The target is an acylphosphatase, a small enzyme that hydrolyses acyl phosphates, from an unclassified Candidatus Omnitrophota bacterium.

Target sequence: MRCLHIYFSGRVQGVGFRYTSRYLASKYNLSGWVKNLPDGRVELLIQGEEKVIEDFLRDLNEEFKGYIMDTQIENVSIDKSLNGFYIKF

Starting nanobody: QVQLVESGGGLVQAGGSLRLSCAASGRTSEIRYTAWFRQAPGKEREFVAAVSSDGDTYYADSVKGRFTISRDNAKNTVFLQMNSLKPEDTAVYYCAAAKLILRSSTPSNYEYWGQGTQVTVSS

The site spans a helical face carrying target residues E50, E54, L57, R58 and N61, the strand from M69 to E74, and nearby residues including L4, I6, F8 and K65. The nanobody meets it through its CDR3 loop. All mutations are in the nanobody, and numbering is sequential along each chain rather than by an antibody scheme. Every structure and binding effect described here comes from computation, not experiment.

## Position 105

What does S105H do to the starting design? Predicted binding is sharply reduced. The serine hydrogen-bonds to target D70 through both backbone and side chain, whereas the histidine variant has no reliable pose. The ring may be too bulky to preserve that arrangement.

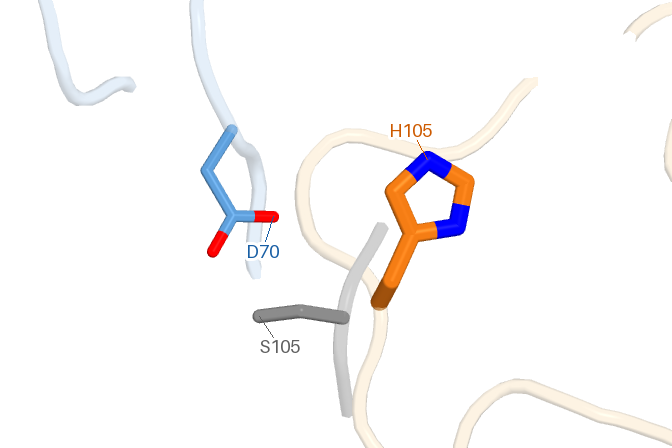
S105H overlaid on the earlier pose near target D70, with the old side chain gray, the new one orange and target residues blue. These views use one predicted model apiece and draw its polar contacts as dashes; the text follows the consensus of the predictions, so the two can differ.

## Position 104

How does S104N fare? The modelled interface deteriorates badly. The serine hydrogen-bonds to the backbone of target T71, and with asparagine the complex cannot be placed with confidence. Asparagine can also form hydrogen bonds, so the exact reach of the hydroxyl probably matters.

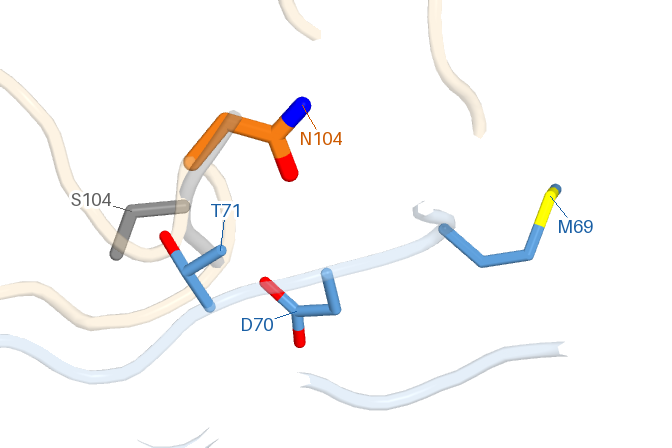
S104N overlaid on the earlier pose, with target M69, D70 and T71.

## Position 100

What happens with L100Y? This variant is expected to be a much weaker binder. The leucine rests against target I73, a natural pairing of nonpolar side chains. Tyrosine yields no dependable pose in this design, leaving no new contacts to explain why.

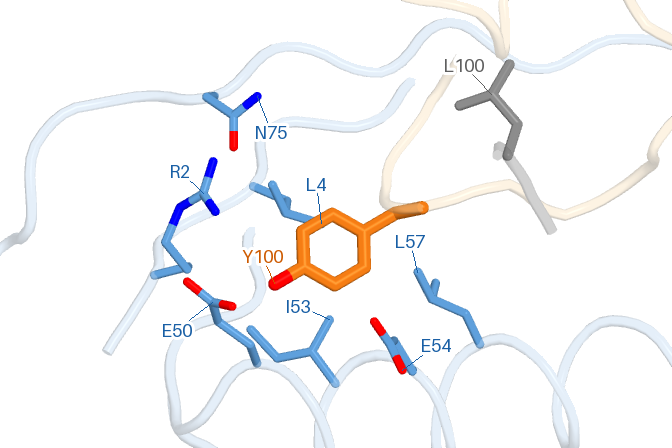
L100Y among target residues including L4, E50, E54 and L57.

## Position 103

And R103Y? It outperforms the starting design in silico and becomes the best design so far. Like arginine, tyrosine lies against target M69 and keeps the backbone hydrogen bonds to T71, but it also packs on D70. That broader contact may account for the gain, even though nanobody R32 now sits near the like-charged target R58.

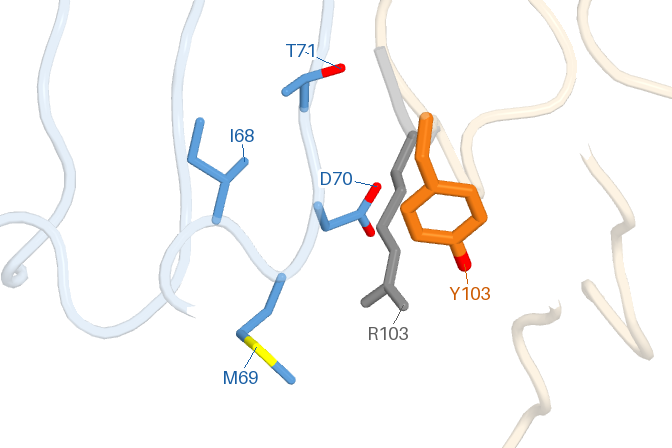
R103Y with target I68, M69, D70 and T71.

## Positions 56, 104, 105 and 109

What comes of adding D56N, S104Q, S105G and N109P together? Computed binding goes down steeply, and no convincing pose remains. Nanobody D56, in CDR2, had a salt bridge to target K65, while the other residues hydrogen-bonded to target T71, D70 and I73, respectively. The mutations remove a charge and two hydroxyls, and proline constrains the backbone, but their effects cannot be separated.

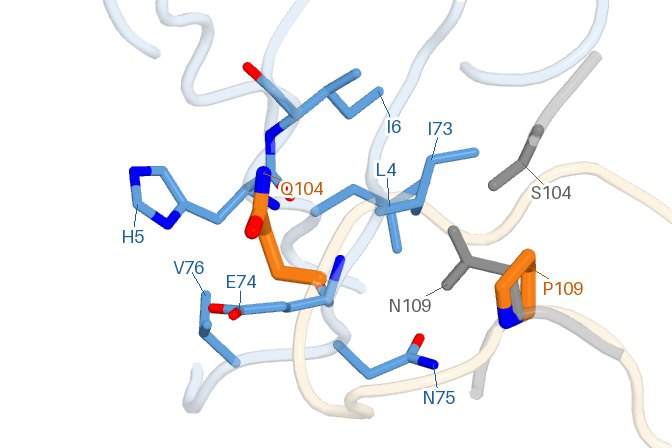
S104Q and N109P overlaid on the earlier pose, with target residues including I6, I73 and E74.

## Position 105 again

How does S105T compare with the best design so far? It underperforms by a wide margin in silico. Threonine retains serine's hydrogen bonds to target D70 and adds packing against it, so the contacts do not explain the drop.

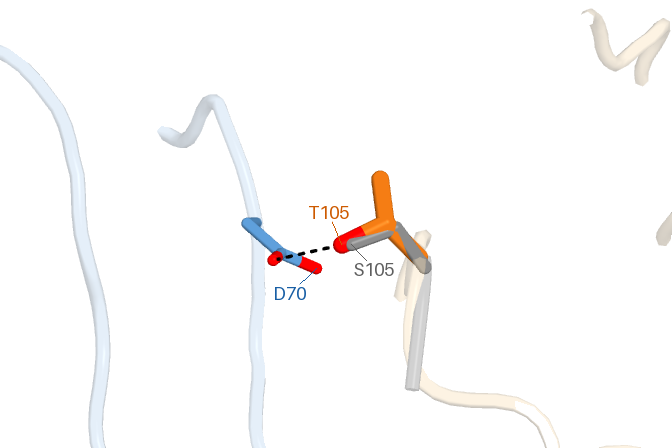
S105T beside target D70.

## Position 98

Does A98K make a difference? Predicted binding is essentially unchanged, and the mutation is not kept. Alanine has no lasting contact with the target, and lysine only grazes target I73. Nearby, nanobody L100 gains contact with target L57 while nanobody I101 loses target R58, which may be an even trade.

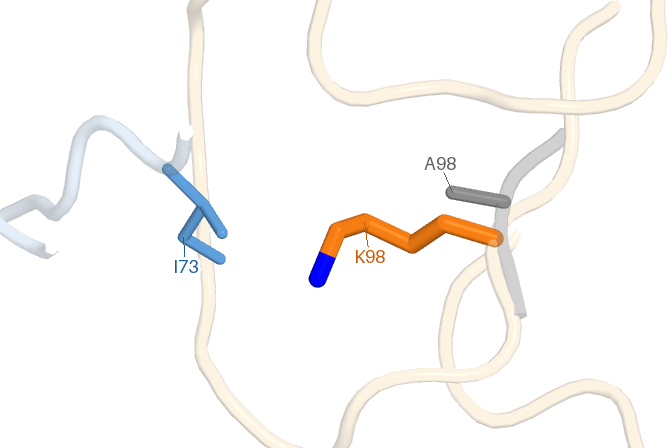
A98K near target I73.

## Position 109

What is the effect of N109K? The modelled interface deteriorates severely. Asparagine packs against target I73 and hydrogen-bonds to its backbone, but with lysine the pose becomes uncertain. A long, charged side chain seems poorly suited to such a close approach to the strand.

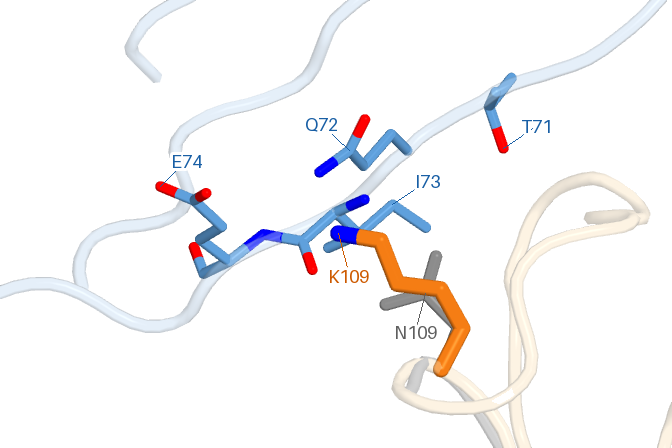
N109K overlaid on the earlier pose, with target T71 to E74.

## Position 109 again

What about N109S? Computed binding goes up, and this variant, which retains R103Y, is now the best design so far. Serine preserves asparagine's contacts with target I73 and adds a hydrogen bond between the two backbones. Nanobody S108 also gains a bond to the I73 backbone, suggesting that the smaller residue lets the loop settle closer.

Elsewhere, nanobody R32 is no longer close to target R58, and the salt bridge from nanobody D56 to target K65 is lost.

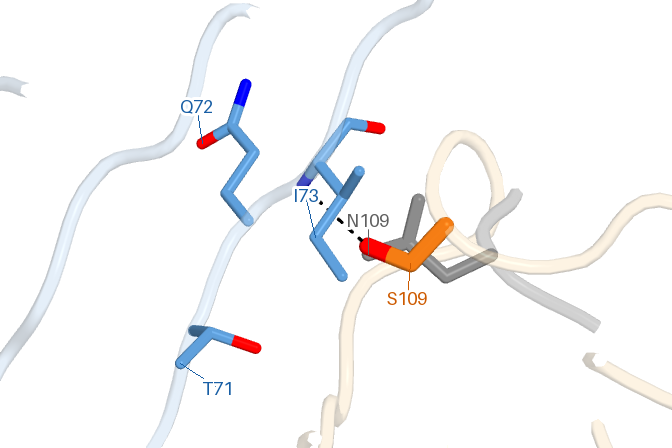
N109S with target T71, Q72 and I73.

## Positions 101, 103, 105 and 106

How do I101V, Y103I, S105T and T106F perform as a set? The modelled interface improves, and all four join N109S in the best design so far. Valine at 101 touches target N61 instead of L57 and R58. Isoleucine at 103 gives up tyrosine's packing on target M69 and D70 but keeps the backbone bonds to T71. Threonine at 105 holds its bonds to target D70 and packs against it too.

At 106, threonine touched only target Q72, whereas phenylalanine covers D70, T71 and Q72. Nanobody S109 loses its backbone-to-backbone bond with target I73. The broad aromatic contact is a plausible source of the gain, but no mutation can be credited alone. S105T was very costly by itself earlier, so its effect appears to depend on its neighbours.

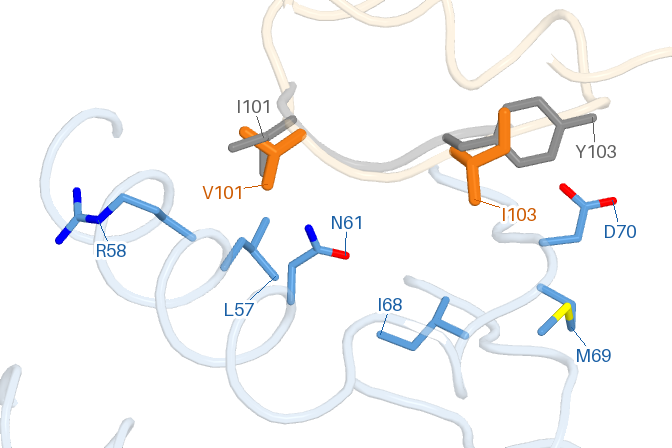
Y103I and I101V with target residues including L57, R58, N61, M69 and D70.

## Positions 54, 104, 106 and 108

What follows from D54E, S104A, F106M and S108T? The result is expected to be a far weaker binder, with no trustworthy pose. Nanobody D54 only brushed target K65, but S104 and S108 bonded to the backbone of target T71 and I73, and F106 covered the strand. Alanine cannot make the side-chain bond at 104, which fits the earlier sensitivity there, though any of the mutations could contribute.

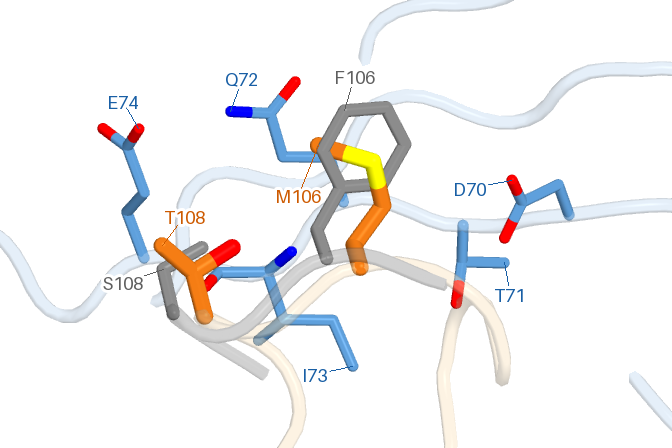
F106M and S108T overlaid on the earlier pose, with target D70 to E74.

## Positions 56, 102, 108 and 109

Where do D56S, L102F, S108E and S109D lead? Predicted binding is greatly reduced, and the complex has no well-defined arrangement. Nanobody D56 had little contact left with target K65, but L102 nestled among target I6, F8, L57, N61, T71 and I73. Phenylalanine may crowd that largely nonpolar pocket. Equally, the new acids replace serines bonded to the target I73 backbone and may be unwelcome near its acidic neighbour E74.

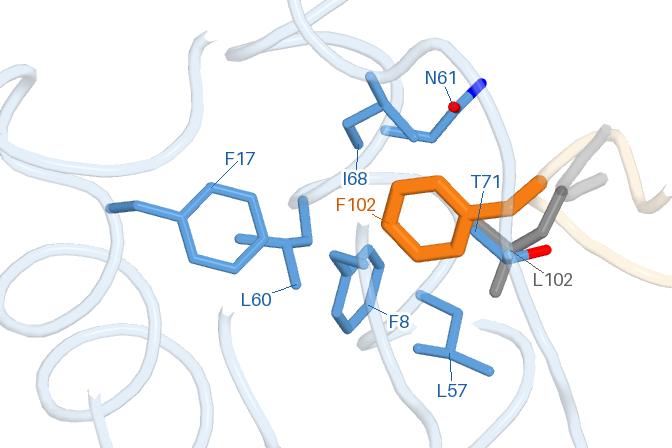
L102F overlaid on the earlier pose, with target residues including F8, L57, N61 and T71.

## Back to position 105

What does T105M bring? Computed binding drops heavily. Threonine both packs on and hydrogen-bonds to target D70, while the methionine variant finds no assured pose. Methionine is longer and has no hydroxyl to offer the aspartate, which probably matters here.

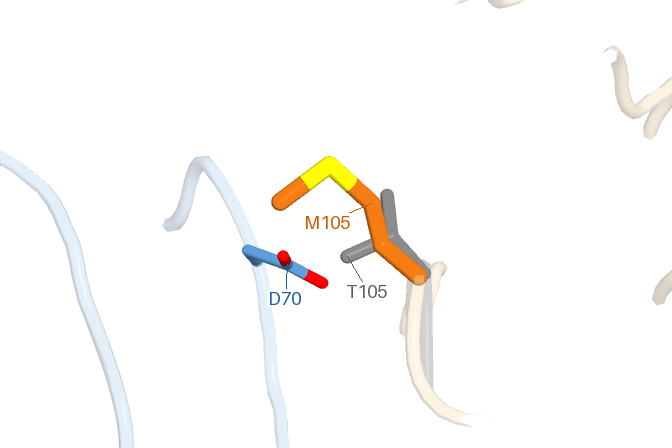
T105M overlaid on the earlier pose beside target D70.

## Back to position 109

How does S109D do on its own? It badly underperforms the best design so far in silico. Serine packs on target I73 and bonds to its backbone, and with aspartate the pose is unresolved. A charged aspartate cannot donate a side-chain hydrogen bond and may be repelled by target E74. This mutation alone could account for the decline of the earlier set containing it.

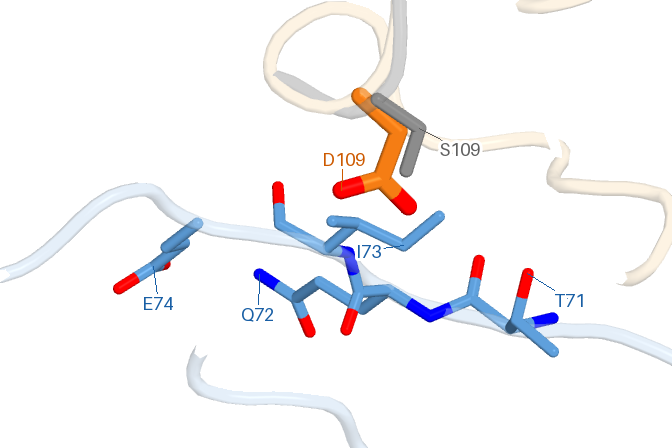
S109D overlaid on the earlier pose, with target T71 to E74.

## Back to position 100

What does L100Y do in the present design? Predicted binding stays about level, so leucine remains. Tyrosine keeps leucine's packing on target L57 and I73, extends it to L4 and E54, and hydrogen-bonds to R2 and E50. Those extra contacts bring no clear advantage. Still, the mutation was very damaging in the starting design, so the intervening loop changes appear to let it fit.

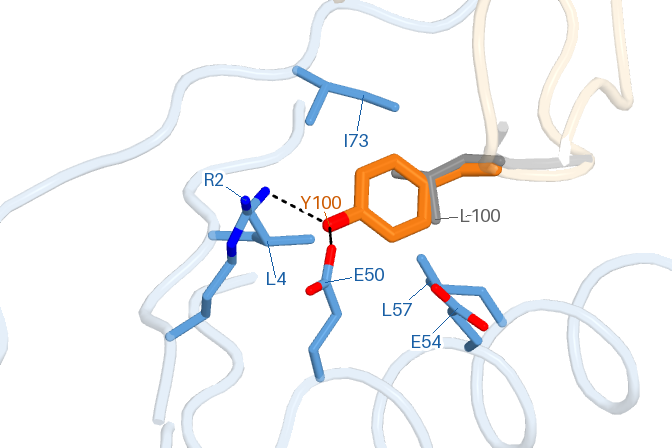
L100Y with target R2, L4, E50, E54, L57 and I73.

## Positions 99, 101, 106 and 111

What results from K99L, V101I, F106D and E111Y? The modelled interface deteriorates markedly. Leucine at 99 forfeits lysine's salt bridge to target E50, and isoleucine at 101 shifts from target N61 back to L57 and R58. Aspartate at 106 exchanges broad packing for a hydrogen bond to target Q72. Neither residue at 111 makes steady contact.

Nanobody S108 and S109 also lose their hold on target I73, although nanobody R32 gains a salt bridge to target E54. The losses along the strand and at E50 probably outweigh that gain, with no single mutation isolated as the cause.

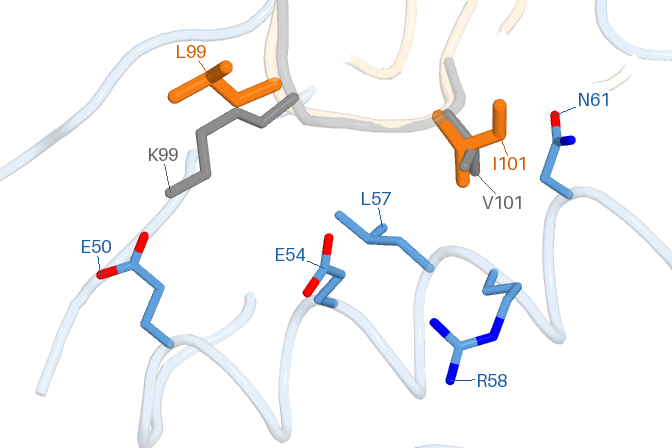
V101I and K99L with target E50, E54, L57, R58 and N61.

## Positions 99, 102, 105 and 108

What do K99A, L102E, T105K and S108V do together? A much weaker binder is expected, and no credible pose emerges. The replaced side chains supplied, in order, the salt bridge to target E50, the pocket packing and the hydrogen bonds to target D70 and I73. Putting glutamate into a largely nonpolar pocket is likely to be costly, but it is only one possible cause.

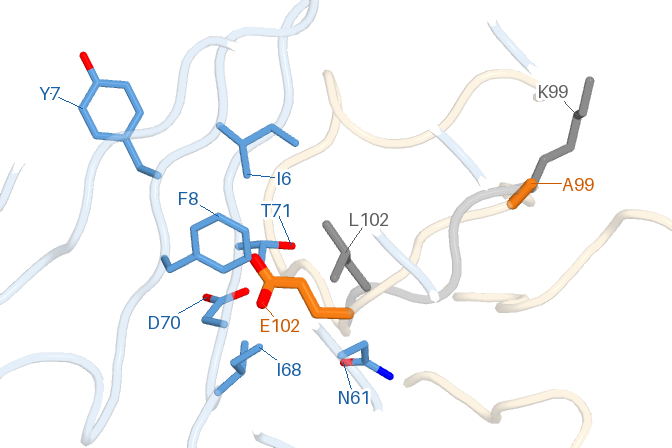
L102E and K99A overlaid on the earlier pose, with target residues including I6, F8, N61 and T71.

## What the target wants

The best design overall carries I101V, R103I, S105T, T106F and N109S. It has a confidently modelled interface and is predicted to bind far better than the starting nanobody.

Final sequence: QVQLVESGGGLVQAGGSLRLSCAASGRTSEIRYTAWFRQAPGKEREFVAAVSSDGDTYYADSVKGRFTISRDNAKNTVFLQMNSLKPEDTAVYYCAAAKLVLISTFPSSYEYWGQGTQVTVSS

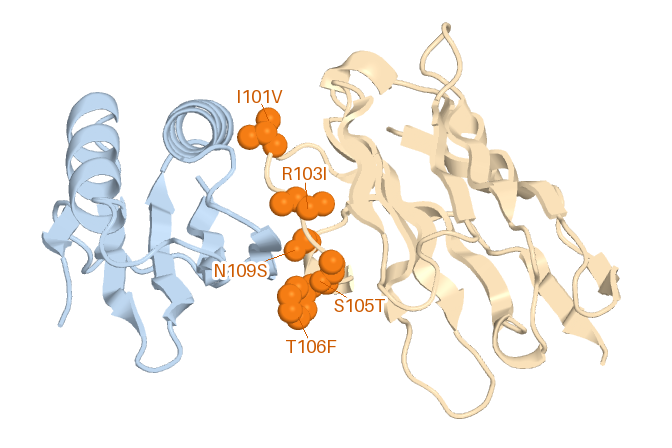
The whole final complex, with the target pale blue, the nanobody pale orange and side chains that differ from the start as orange spheres.

The predictions favor a CDR3 that follows the target strand from D70 to I73 with small hydroxyl-bearing residues. That means serine at nanobody 104 for the backbone of target T71, and serines at 108 and 109 for that of target I73. Position 105 suits serine or threonine against target D70, depending on the surrounding loop. Position 103 bonds to target T71 through its backbone and accepts varied side chains.

The favored packing comes from nanobody L102 in the pocket around target I6, F8 and L57, supported by L100 on target L57 and I73, V101 on target N61, and F106 across the strand. Nanobody K99 adds a salt bridge to target E50. Support for the choices at 99, 101, 102, 106 and 108 rests on contacts and combined mutations only.

The predictions argue against replacing serine at 104, adding bulk at 105 or putting a charge at 109, and more tentatively against enlarging or charging 102. They do not reward extra contacts automatically, and they favor judging each mutation in the loop that will carry it.